# A minibinder against an Acidobacteriota nucleotidyltransferase domain-containing protein

Target sequence: MGSHRAPVAVEPGQVEARLRRYFPAPHYAAVVAAWLFGSHGEKRAHRESDVDVGVLLDRRLLPTAAQRFDLRLRLTSDLIHALGRNEVDLVVLNDAPPLLARRILRTDIELFCSDRDRSRDFRRDVQIRAAELAPFLERYRRMTLDALGR

Starting minibinder, 89 residues: MALKKLFEAFRIFFEELLELFKDEPPEGFEKYYLSPYYVKDDDDEKDLTYEEQVKKRKEQFLKDLYELLESEFEDNKDIVEDIKKKKKK

The site on this nucleotidyltransferase domain-containing protein was mostly helical. Target L99, L133, F136, L137, Y140 and M143 formed a hydrophobic surface, bordered by charged residues including R129, E132, R139 and R141. The binder covered it with two helices, while the loop between them reached toward target R59.

All structures and changes in binding described here were computed, and none was measured. Each round was built on the running best and compared with it. Swaps always refer to binder residues.

## The two helices

Round 1 introduced Q60Y/F61L, which was expected to reduce affinity sharply. In helix 2, Q60 had only grazed target R129, whereas F61 had rested against target E132, L133 and F136. The variant could not be placed reliably. Losing the aromatic ring may have left a gap, but the two swaps were not separated.

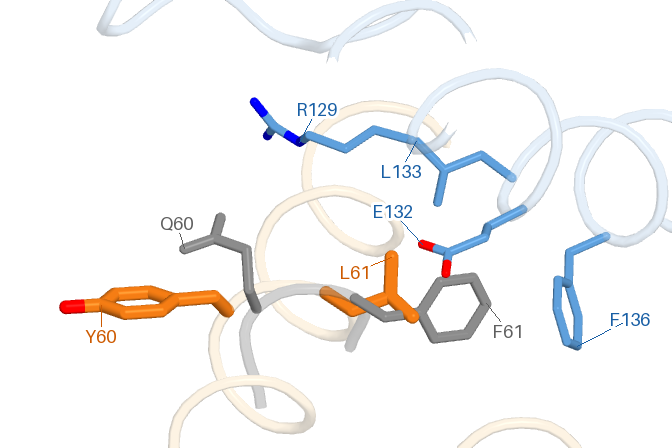
Q60Y/F61L near target R129, E132, L133 and F136, with old side chains gray, new ones orange and target residues blue. The close-ups each come from a single predicted structure, whose polar contacts are dashed; some don't hold up in repeat predictions, and the text doesn't count them.

In round 2, E16S/L68R was far inferior by the score. E16 in helix 1 had formed a salt bridge with target R139, and L68 in helix 2 had lain against target L99 and L137. No dependable pose emerged. Removing a charge pair and putting a charge among leucines were both plausible causes.

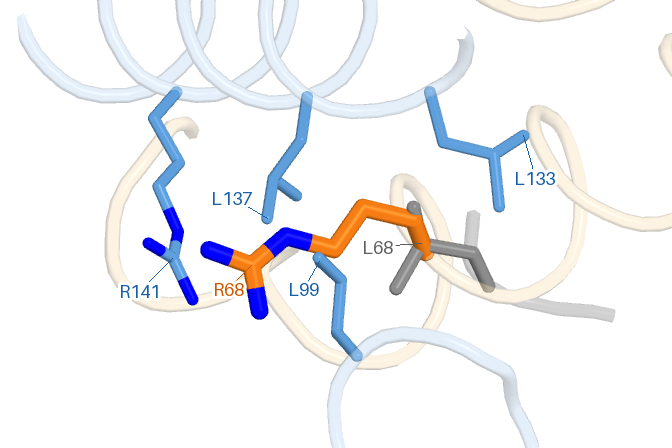
L68R laid onto the earlier pose, with target L99, L133, L137 and R141.

Round 3 tried A2S/L65V, and predicted affinity fell steeply. A2, at the tip of helix 1, had scarcely reached target L148, while L65 in helix 2 had pressed on target L133 and F136. The binding mode became uncertain. Valine is shorter than leucine and less suited to a helix, which might have mattered here.

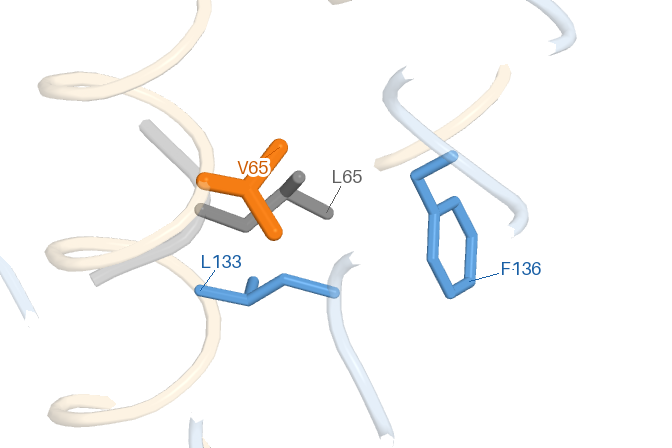
L65V beside target L133 and F136.

A9V/L65W, in round 4, was also expected to reduce affinity greatly. A9 in helix 1 had lightly touched target Y140, M143, T144 and A147. Both swaps added bulk facing the target, and no convincing complex was found. Tryptophan may have crowded target L133 and F136, though its effect was not isolated.

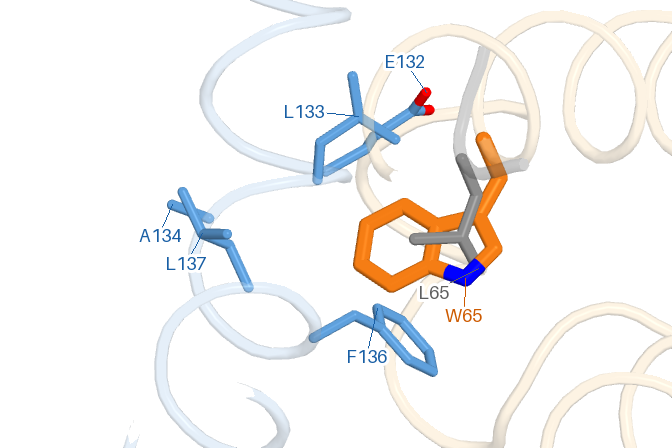
L65W laid onto the earlier pose, with target E132, L133, A134, F136 and L137.

Round 5 paired E16K/L20A and came out far inferior by the score. Lysine put a positive charge where E16 had paired with target R139, and alanine shortened a helix 1 residue that had brushed target F136. Repulsion was a reasonable suspect, but there was no trustworthy pose to check.

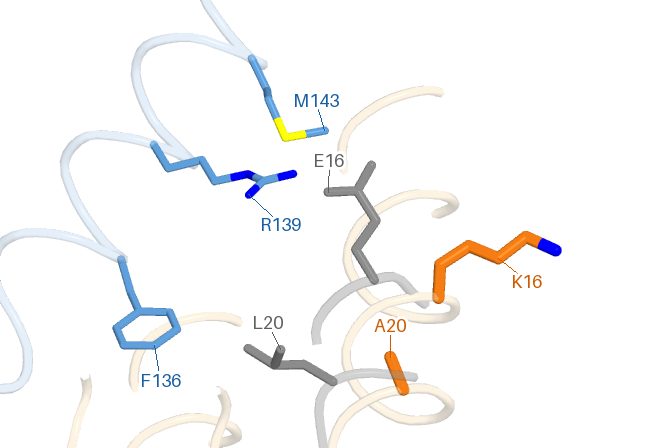
E16K/L20A laid onto the earlier pose, with target F136, R139 and M143.

Round 6 tested A9Y alone, with a large predicted loss of affinity. The variant had no well-defined position on the target. Since alanine already lay close to four target residues, there was probably too little room for a ring.

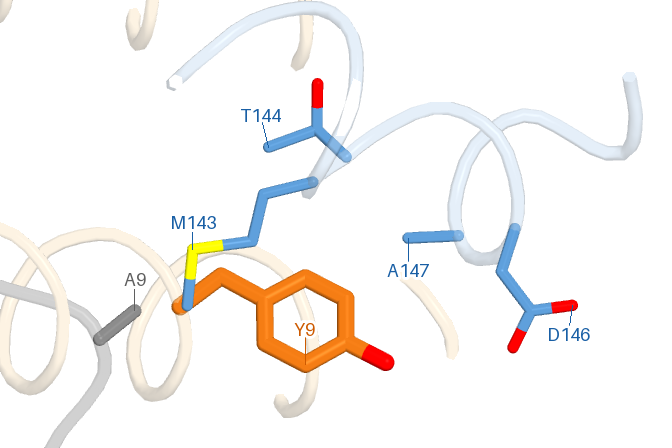
A9Y near target M143, T144, D146 and A147.

With F29L/L65V, round 7 was far inferior by the score, and its pose was unresolved. F29, in the loop, had made no lasting target contact. This second failure involving L65V cast suspicion on shortening the side chain against target L133 and F136, although valine was never tested alone. The starting design remained the running best.

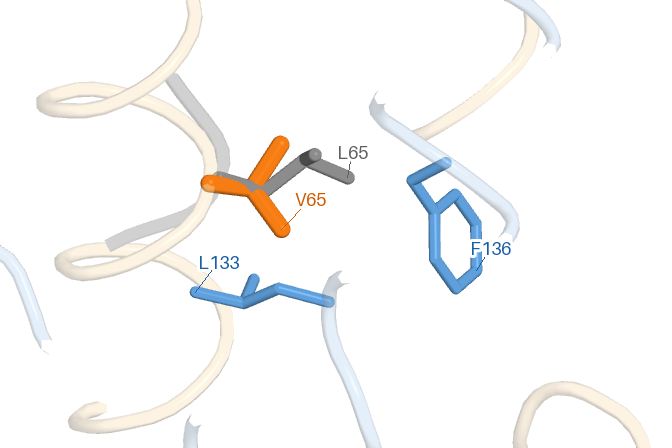
L65V and the neighbouring target residues L133 and F136.

Round 8 brought A2L/F29V, which was expected to enhance affinity. L2 settled against target L148, which alanine had only skimmed, plausibly burying more hydrophobic surface. V29 stayed off the target, as F29 had, and binder D44 gained a salt bridge with target R59. Either swap could have contributed, and both were carried forward.

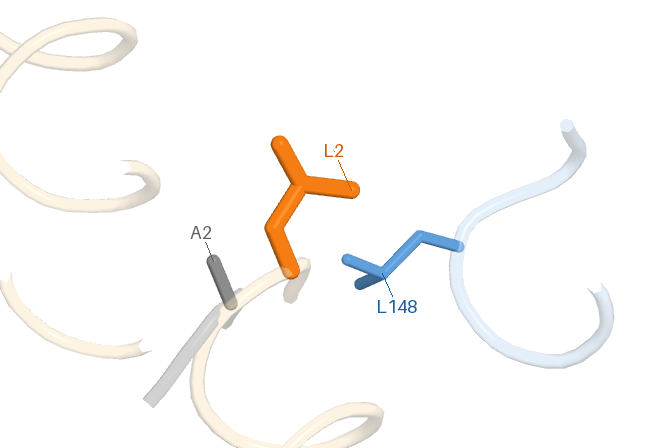
A2L beside target L148.

In round 9, F13M/F73Y was inferior by the score. M13 in helix 1 kept the same target partners as phenylalanine: F136, R139, Y140 and M143. Position 73 in helix 2 still only grazed target Y140, and binder E72 lost its packing against target R141. A flexible chain may have filled this aromatic patch less well than a ring.

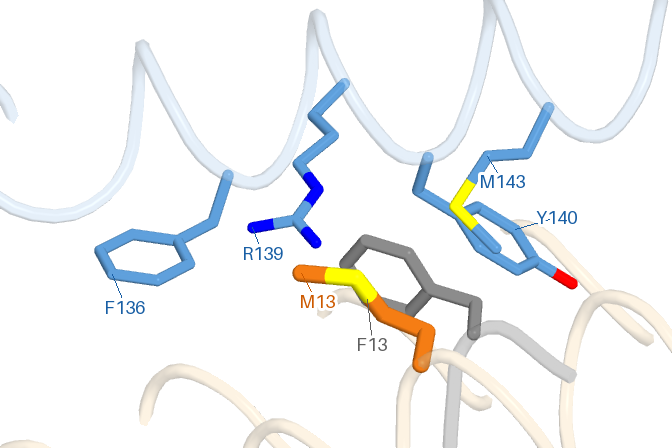
F13M among target F136, R139, Y140 and M143.

L65M, the sole swap of round 10, was expected to reduce affinity. Methionine retained target L133 and F136 and also reached L137. Elsewhere, binder Y38 lost target I128, and the bridge from binder D44 to target R59 disappeared. Together with the valine and tryptophan variants, this suggested that leucine's shape mattered more than extra reach.

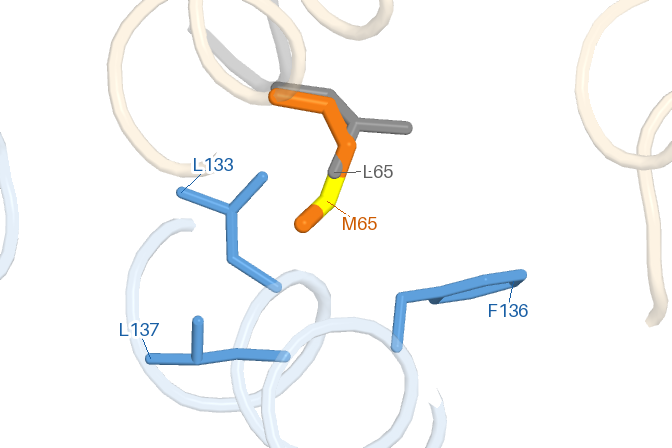
L65M against target L133, F136 and L137.

Round 11 made K5L, which proved inferior by the score. This helix 1 position lay against target A147 before and after, while binder L6 gained target L148 and binder Y33 gained target E132. The contacts did not explain the decline.

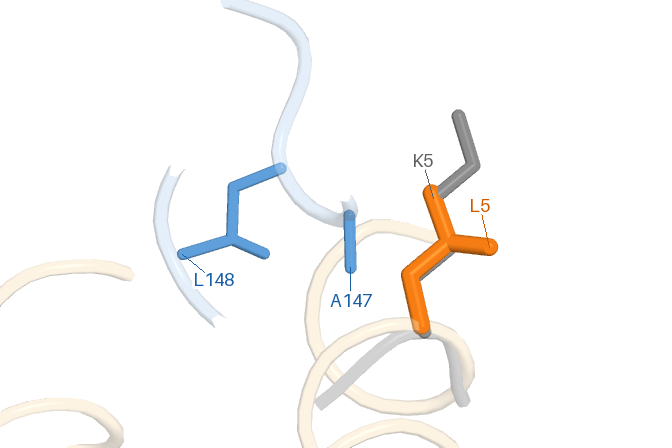
K5L near target A147 and L148.

For round 12's F61Y, the prediction was a severe drop in affinity, with no reliable pose. Phenylalanine had fitted against target E132, L133 and F136, and tyrosine added only a hydroxyl. That group may have lacked room or a hydrogen-bond partner. With round 1, this pointed to a need for an unsubstituted ring.

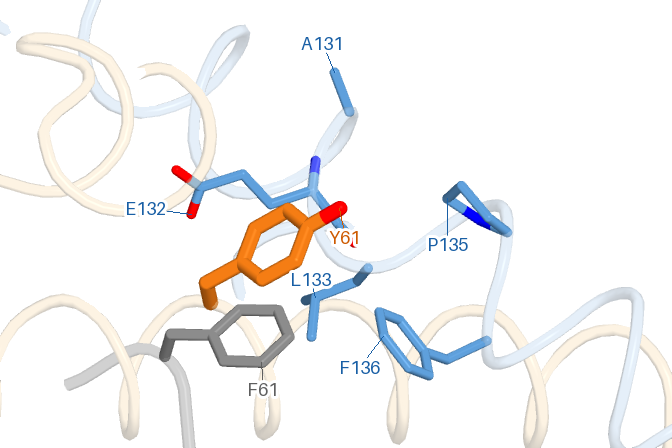
F61Y laid onto the earlier pose, with target A131, E132, L133, P135 and F136.

## The loop and helix 1

Round 13 combined Y32F/F73Y and left predicted affinity essentially unchanged. Loop residue 32 shifted from target E132 to F136, a natural partner for a less polar ring, and binder D41 gained a salt bridge with target R59. Y73 remained marginal at target Y140. The pair was not kept, but the tie hinted that F13M had been the costlier swap in round 9.

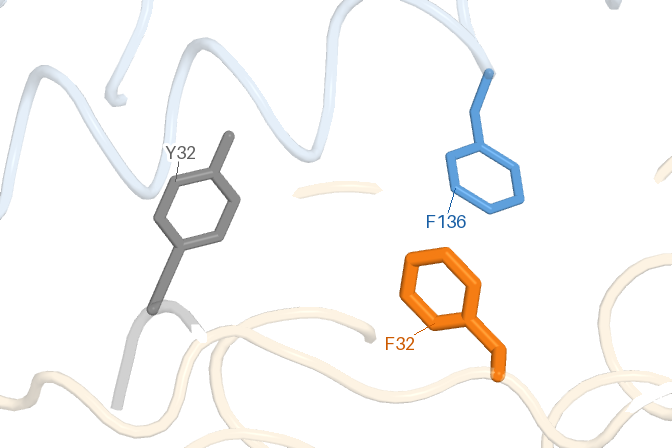
Y32F beside target F136, with the old binder laid onto the new pose.

K40L, in round 14, was superior by the score and joined the running best. In the loop, lysine had held no stable target contact, and leucine only brushed target D125 and R129. Binder Y38 moved from target I128 to R129 and E132, and binder V39 gained target D125. Binder D42 lost its bridge to target R59, and binder D64 left target P98. The benefit may have come from reseating the loop or from removing a positive charge near the target's arginines.

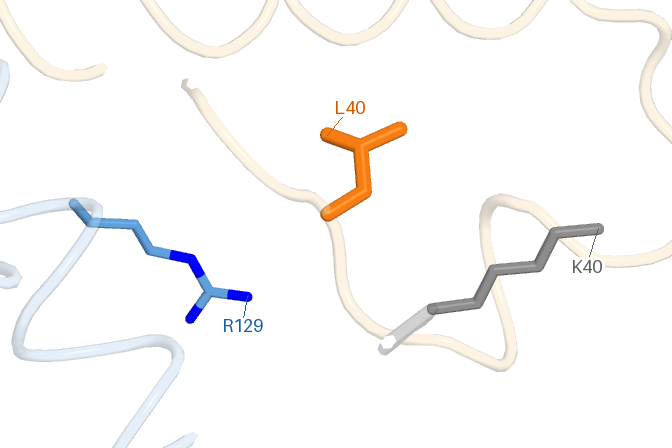
K40L near target R129, with the old binder laid onto the new pose.

Round 15 tried F13M/Y38S, which was expected to reduce affinity substantially. M13 kept target F136, R139 and Y140 but lost M143. In the loop, serine held neither of tyrosine's target partners, R129 and E132. Binder V39 and E72 also lost packing on target R129 and R141, respectively. New contacts from binder L6, A9 and D64 did not compensate. Both rings may have been important, though their shares could not be separated.

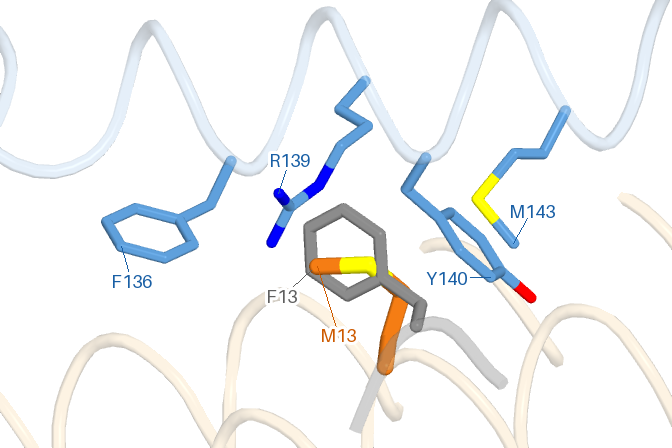
F13M with target F136, R139, Y140 and M143.

In round 16, A9T/L20E was expected to enhance affinity, and both swaps were kept. T9 turned alanine's light touches into packing on target M143 and T144. E20 replaced a faint contact with target F136 by a salt bridge with target R139, and binder L6 gained target L148. Threonine apparently fitted where tyrosine had not; the similarly sized valine had been tried only alongside L65W. Neither swap could be credited alone.

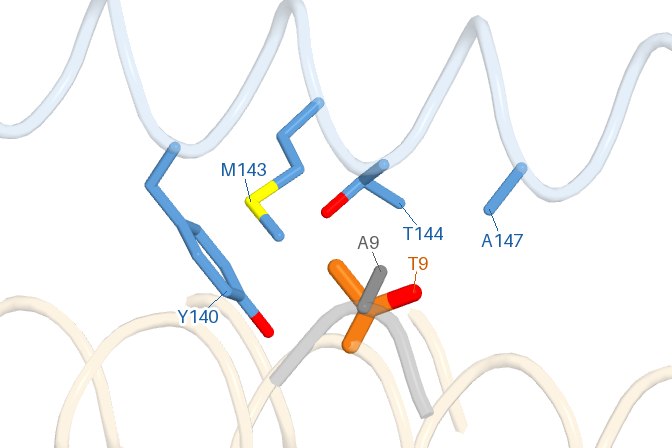
A9T among target Y140, M143, T144 and A147.

## The resulting interface

The overall best design carried A2L/A9T/L20E/F29V/K40L. It was far superior to the start by the score, and its interface was modelled with confidence.

Final minibinder: MLLKKLFETFRIFFEELLEEFKDEPPEGVEKYYLSPYYVLDDDDEKDLTYEEQVKKRKEQFLKDLYELLESEFEDNKDIVEDIKKKKKK

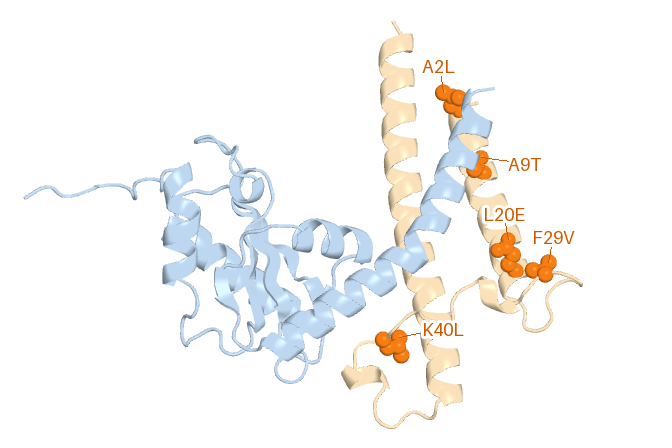
The whole final complex, with the target pale blue, the binder pale orange and side chains that differ from the start as orange spheres.

## What this target wants

The predictions favored a closely fitted hydrophobic core: phenylalanine at binder positions 13 and 61, on either side of the contact with target F136, and leucine at 65 and 68, against target L133, F136, L99 and L137. Binder F10, I12, L17 and L69 completed this surface but were never varied. Along helix 1, the best design had leucine at 2 for target L148 and a compact threonine at 9 for target M143 and T144.

At the rim, the models favored acidic partners for the target's arginines: binder E20 for R139, E72 for R141, and D41 and D44 for R59. In the binder's loop they favored leucine over lysine at 40, with Y38 and V39 against target R129 and S35 hydrogen-bonded to target E132. Binder D42 lay near the like charges of target D121 and D125, a possible weakness that went untested.

Single swaps argued against tyrosine at binder positions 9 and 61, methionine at 65 and leucine at 5. Paired swaps argued less directly against losing the rings at 13 and 38, removing or reversing the charge at 16, placing valine or tryptophan at 65, and putting arginine at 68. Added hydrophobic contact alone did not ensure better predicted binding.